Editing a minibinder against a Lachnospiraceae tautomerase family protein

The binder covers a surface of helices and loops on its target, a tautomerase family protein from Lachnospiraceae. Exposed backbone and charged side chains lie there among hydrophobic patches. The binder is an 85-residue helical miniprotein that meets this surface mainly with its first and third helices. All structures and binding effects described here are computed, and none has been measured.

Target sequence: MAMLIGFIPAGYSEEQKARFIEGCQKCETMGLKLAPNFEHVYLHEFDPDHCDEVMKRSKIMLCYTAEGKGFVNKSEFVQLFKETCDEAFGEGETENAVVLLEEHENPFISVEGLMRCEDAEMMAYLGSLNQDK

Starting binder sequence: SGKYIRIVQEQYDYFLKKLNERGPYTEAEKAELAKLIAQIDVLMPQLTEDKSEKELMKIHFQIDALFDKAMKIADVMVARKFAAQ

Co-folded model of the target and the binder:
């Protein structure tokens, strides 16, 4: 599972933001090879008057992904993110497409108040993957 | 269910595109990648619209395990390129 939190300056159209969100979902499914319907994106708009001059045209992505995704998956993710910014906002509009990639260990995530190891459905899923060896 | 299948097909198409762009792989790595692709090619046609999302997810989990193996081979190739610099 990956969780994406994107920060962009306020002022873009609803259509541009929708394109950005869709592009970020493709970063998850195509780059990280995430299962469909798990490509979640949260978008925050920041006030461009509340950042330094260089960052006024930046796009920032915090990507929290499960351990086990290697360098090539992450490299594809960041390349797709830059492309997403250009497609959503236009060539030359994005000064810095910044990605921070963080891995979480499986026990250190919770959905609906259960730690990963306490989720019987998730543990059954993980067990089924081991049966494919 | 049509959207699910389309997304998984797009994942595979992109995987193949990037595989073809990246290199060089060793002959042993090429042979192993070909085996993994052949296994994915057996699974991809099983993604059909008459299946429930849960059934599609089970097939996709098998495909994802094969993707993971292939991406580890790509990681080894990239690490070898960096070590040569």

Binder helix 1 lies across target T29, M30, K33 and P36 and reaches target E76. Helix 3 runs from target N37 and F38 to the target stretch K69 to N73. Each variant is made from, and compared with, the template, meaning the best design so far. Edits are always in the binder.

Q: F67, in helix 3, only grazes target K33. What does F67Y do?

A: The variant is predicted to bind better and becomes the template. Y67 rests against target K33, although binder Q11 leaves target T29's side chain. The added hydroxyl may make the ring a better neighbour for lysine, which has a greasy stem and a charged tip.

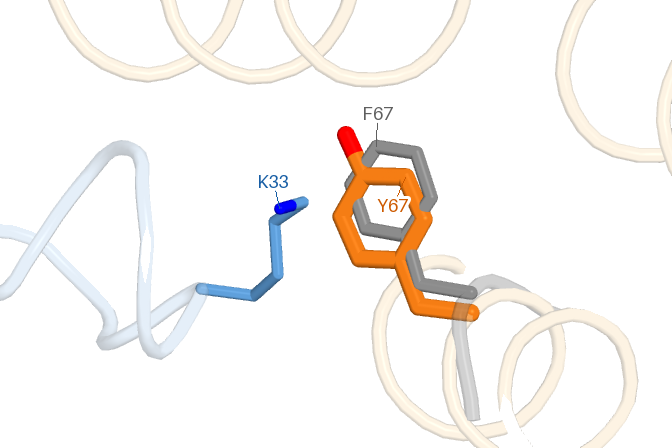
F67Y beside target K33, with the old side chain gray, the new one orange and target residues blue. The close-ups each come from a single predicted structure, whose polar contacts are dashed; only those that persist from model to model count as bonds in the text.

Q: Y4, in helix 1, lies on target P36, and Y67 on target K33. How do Y4S and Y67F fare together?

A: They are inferior by the score and are dropped. S4 still touches target P36, but F67 has no lasting contact. The binder shifts, its Q11 and F15 stop packing against target K33, and its E53 loses a hydrogen bond to target N37. Undoing the earlier gain probably contributes, though Y4S may too.

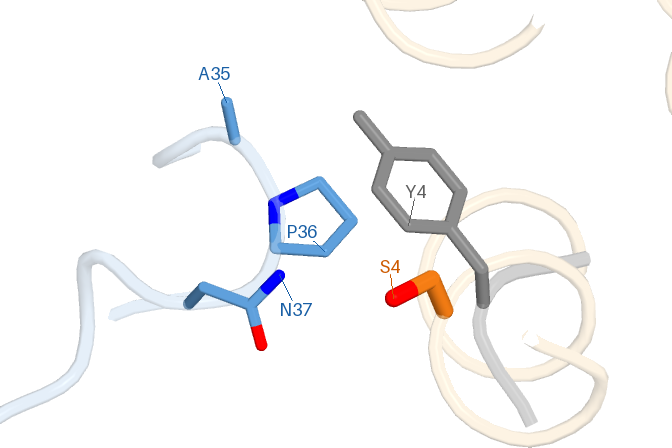
Y4S with target A35, P36 and N37.

Q: Q11, in helix 1, hydrogen-bonds to the backbone of target T29 and L34 and touches target K33. M71, in helix 3, covers target V72 and N73. What follows from Q11L with M71L?

A: The pair is predicted to bind far worse, so the template stands. No reliable bound arrangement emerges. Leucine at 11 might crowd polar backbone without bonding to it, but the two edits cannot be separated.

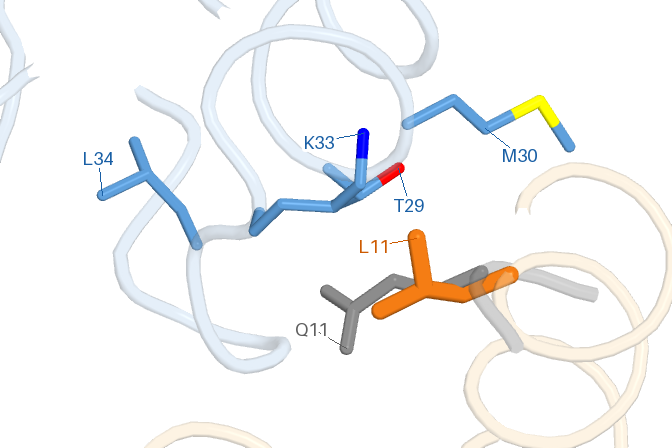
Q11L with target T29, M30, K33 and L34.

Q: E53, in helix 3, hydrogen-bonds to target N37. What is the effect of E53M?

A: This variant is far inferior by the score and is discarded. M53 finds no stable partner, while binder M57 leaves target F38 and binder Y14 leaves target E76. Methionine is a poor partner for an amide, and the lost bond probably helped seat this end of the helix.

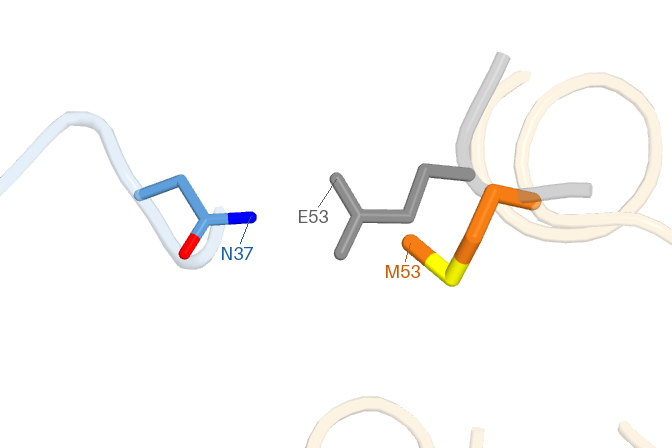
E53M with target N37.

Q: Q11 bonds to the backbone of target T29 and L34, while K54, in helix 3, has no regular partner. What about Q11A with K54H?

A: Predicted binding is about the same, and neither edit is kept. A11 merely brushes target T29, M30 and K33, and H54 settles on target Y125. Either the new contact offsets the lost bonds, or a small neutral residue at 11 costs little.

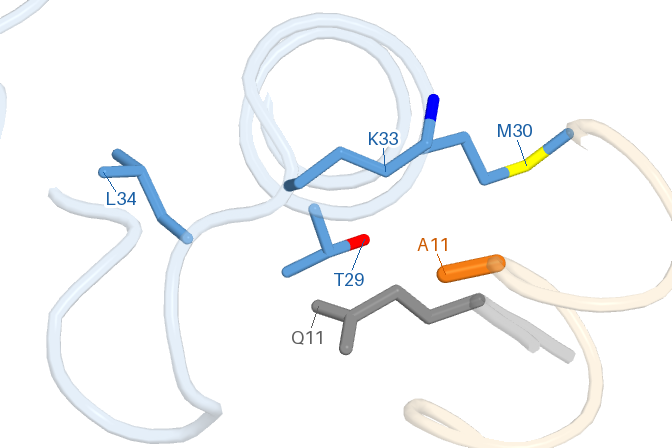
Q11A with target T29, M30, K33 and L34.

Q: I7, in helix 1, touches target T29 and P36. Binder K69, in helix 3, makes no consistent contact. How does I7T with K69M compare?

A: The variant is roughly level by the score, leaving the template unchanged. T7 keeps both contacts, and M69 just skims target D132. Threonine branches like isoleucine, which may be enough here.

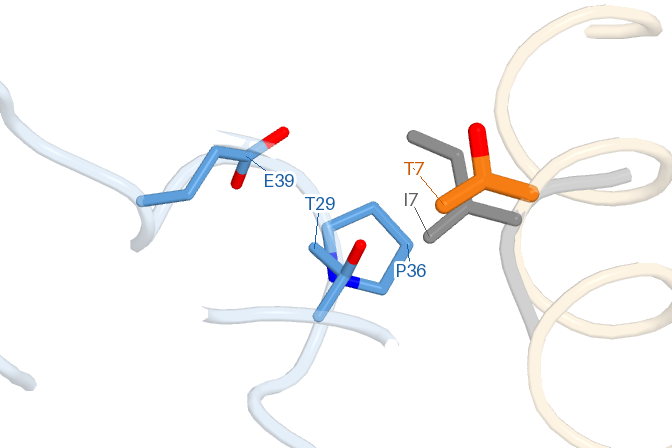
I7T with target T29, P36 and E39.

Q: In helix 3, D64 forms a salt bridge with target K69, and M71 lies on target V72 and N73. What happens with D64N and M71D?

A: The variant is superior by the score, and both edits enter the template. The binder shifts, and N64 hydrogen-bonds to the backbone of target K33. D71 stays against target V72 and gains a hydrogen bond to target N73, while binder D75 now packs against target F71. Better polar pairing is a plausible reason, but neither edit can claim the gain alone.

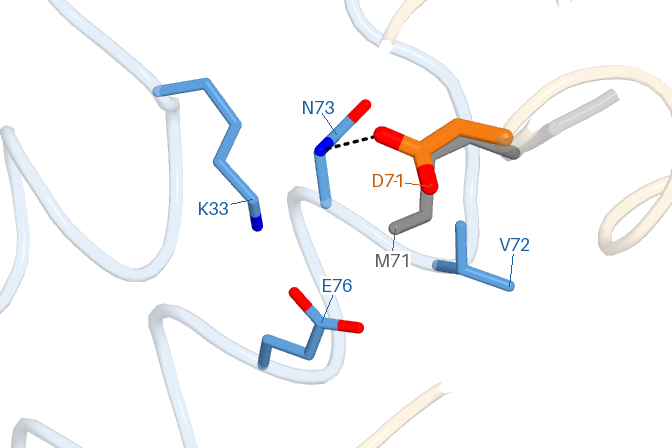
M71D with target K33, V72, N73 and E76.

Q: Q11 still bonds to the backbone of target T29 and L34. What does Q11D do by itself?

A: It is predicted to bind much worse and is not retained. D11 touches target T29 and M30 but makes neither bond. Aspartate is shorter and cannot donate hydrogen bonds to backbone carbonyls. Since alanine was tolerated alongside K54H, an unpaired negative charge may matter more than the missing bonds.

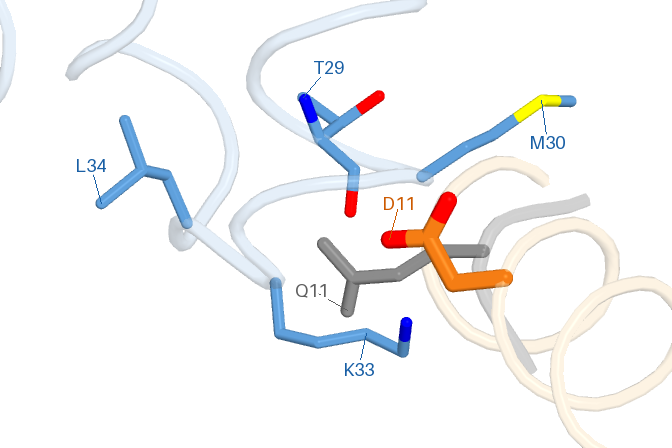
Q11D with target T29, M30, K33 and L34.

Q: Y14, in helix 1, spans target M30, E76 and L80. How does Y14V fare?

A: By the score it is far inferior, so tyrosine stays. V14 reaches only target M30, which binder E10 now also touches. Valine is hydrophobic but apparently too short to bridge the two target helices.

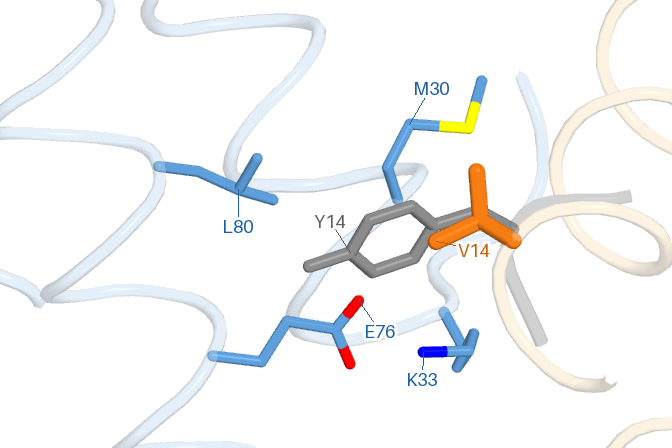
Y14V with target M30, K33, E76 and L80.

Q: A74, in helix 3, sits against target V72. What is expected of A74S?

A: Predicted binding hardly changes, and the template keeps alanine. S74 makes the same contact, probably because it is nearly as small.

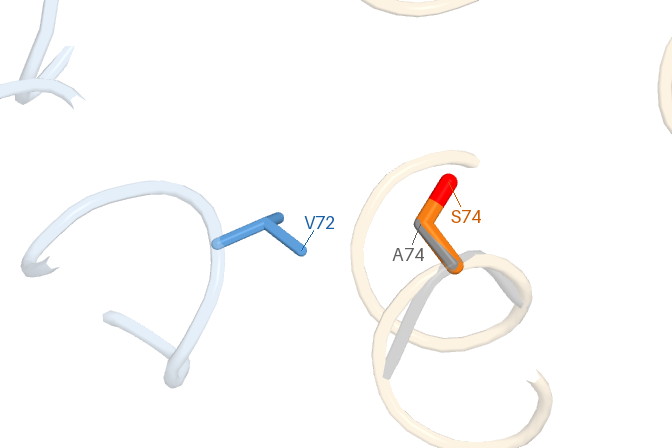
A74S with target V72.

Q: In helix 1, Q11 bonds to the backbone of target T29 and L34, and K18 leans on target E76. What comes of Q11E with K18Y?

A: The variant is predicted to bind far worse and is set aside. It has no dependable placement on the target. Glutamate has glutamine's reach but replaces a donor with a negative charge, echoing Q11D. Removing lysine beside the acidic target E76 could also hurt.

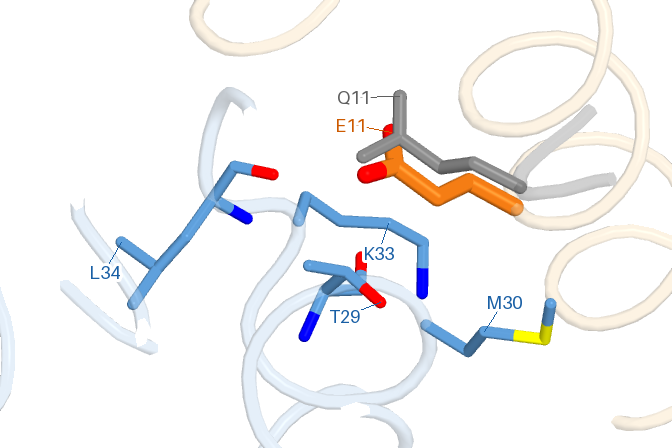
Q11E with target T29, M30, K33 and L34.

Q: A74 touches target V72. Its neighbour D75 lies against target G70 and F71 and hydrogen-bonds to the backbone of target F71 and V72. What do A74V and D75Y do?

A: Together they are much inferior by the score, and neither is kept. V74 still meets target V72, but Y75 touches only target F71. The binder moves, and helix 1 loses contacts with target T29, K33 and P36. A carboxylate suits the exposed backbone NH groups at the start of a helix, so losing it probably hurts, though valine may share the blame.

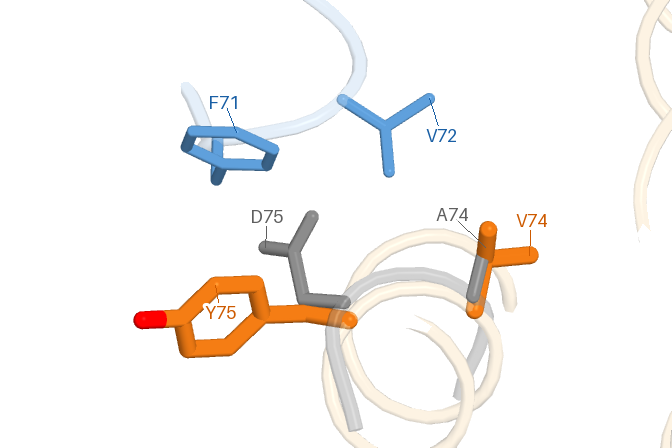
D75Y and A74V with target F71 and V72, the old binder laid onto the new pose.

Q: K54 grazes target E121, and Y67 rests on target K33. How does K54E with Y67E compare?

A: It is predicted to bind worse, and the template is unchanged. E54 has no lasting partner, and E67 touches target K33 without forming a salt bridge. Nearby contacts reshuffle, with binder M57 replacing binder F61 on target Y125. A ring may cover the lysine better than an acid does, or E54 may be repelled by target E121.

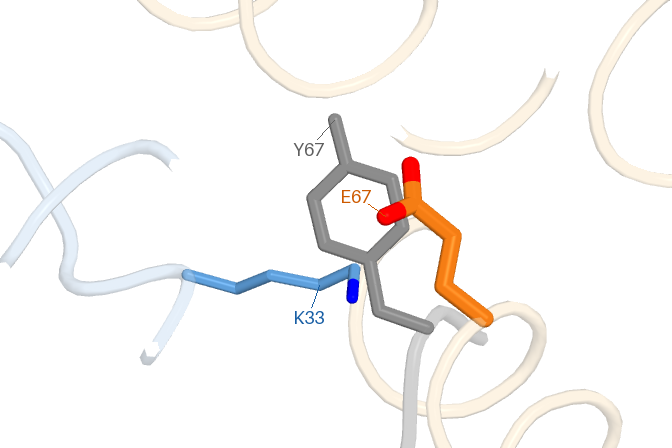
Y67E with target K33.

Q: N64 hydrogen-bonds to the backbone of target K33. What is the effect of N64W?

A: The score is about even, and asparagine stays. W64 only brushes target K33 and K69, and binder F61 leaves target Y125. The position seems permissive, and that hydrogen bond appears dispensable.

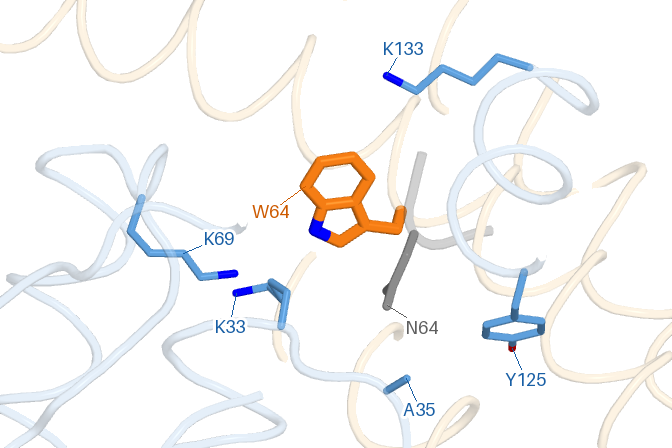
N64W with target K33, A35, K69, Y125 and K133.

Q: H60, in helix 3, touches target A35. What does H60W do?

A: This variant is predicted to bind better and is the new template. W60 covers target L34 as well as A35. Binder N64 trades its backbone bond for one to target K69, and binder D68 and D71 form salt bridges with target K69 and K33, respectively. The larger ring probably fills space over the hydrophobic part of the loop and helps align these polar pairs.

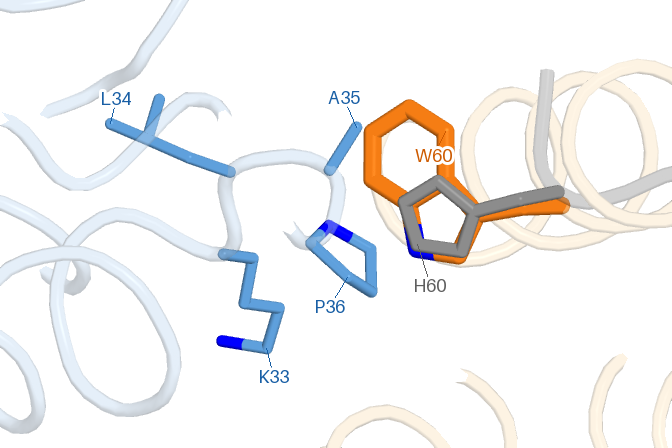
H60W with target K33, L34, A35 and P36.

Q: Y14 still spans target M30, E76 and L80. How does Y14S fare?

A: It is inferior by the score and is dropped. As with valine, only the contact with target M30 survives, and binder E10 joins it there. With one short replacement polar and the other hydrophobic, lost reach is the likely common cause.

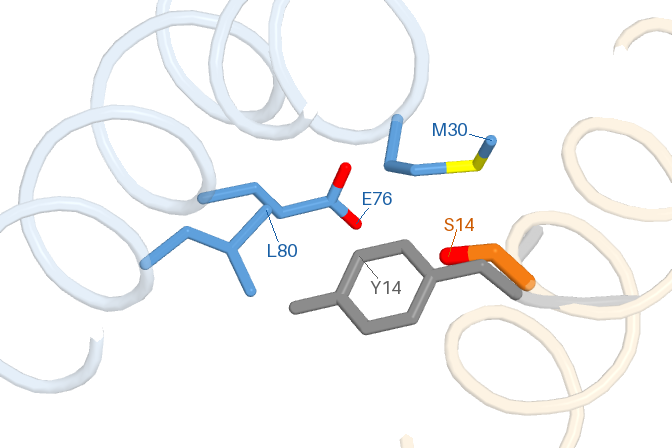
Y14S with target M30, E76 and L80.

Q: A74 still sits against target V72. What does A74V do alone?

A: The variant is predicted to bind worse, so alanine remains. V74 has the same partner, and the contacts offer no explanation. Since serine was tolerated, branched valine may be too bulky here. It could therefore account for some of the loss seen with D75Y.

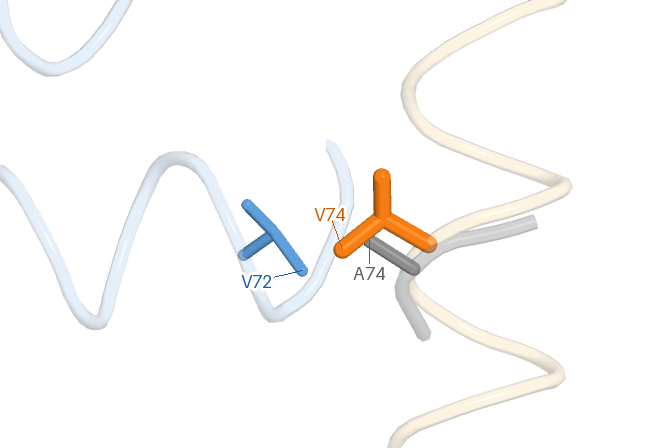
A74V with target V72.

Q: Neither L19, in helix 1, nor V42, in helix 2, regularly touches the target. What follows from L19N with V42A?

A: The pair is superior by the score, and both edits join the template. Neither new residue gains a steady contact, so the interface does not explain the result. An effect on the binder's own helix packing is possible.

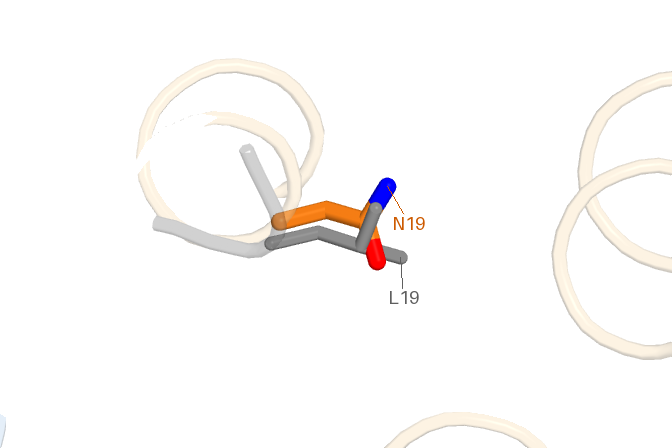
L19N, with no target residue near enough to be drawn.

Q: F82, at the end of helix 3, lies on target F71. What is the effect of F82R?

A: Predicted binding is much the same, and the edit is not adopted. R82 barely reaches target F71, suggesting that this peripheral ring contact adds little.

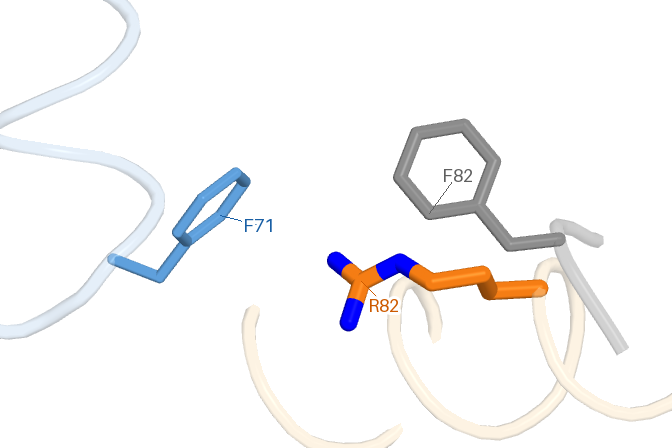
F82R with target F71.

The best design carries L19N, V42A, H60W, D64N, F67Y and M71D. It is predicted to bind far better than the starting binder, and its interface is modelled with confidence.

Final binder sequence: SGKYIRIVQEQYDYFLKKNNERGPYTEAEKAELAKLIAQIDALMPQLTEDKSEKELMKIWFQINALYDKADKIADVMVARKFAAQ

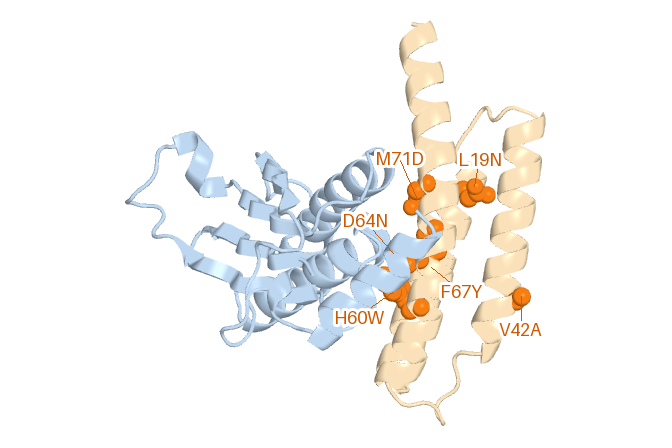
The final complex, with the target pale blue, the binder pale orange and side chains that differ from the start as orange spheres.

Against this target, the predictions favor large aromatic side chains at three binder positions: Y14 across target M30, E76 and L80, W60 over target L34 and A35, and Y67 against target K33. They also favor polar anchors: Q11 at the backbone of target T29 and L34, E53 at target N37, and D75 at the backbone of target F71 and V72. D71 suits target K33 and N73, although the evidence for both aspartates comes from paired edits. Binder position 74 should stay small beside target V72, while positions 7, 64 and 82 appear more forgiving.

The predictions argue against an acid at binder position 11, a short side chain at 14, methionine in place of the hydrogen-bonding glutamate at 53, and added bulk at 74 or, less certainly, 75.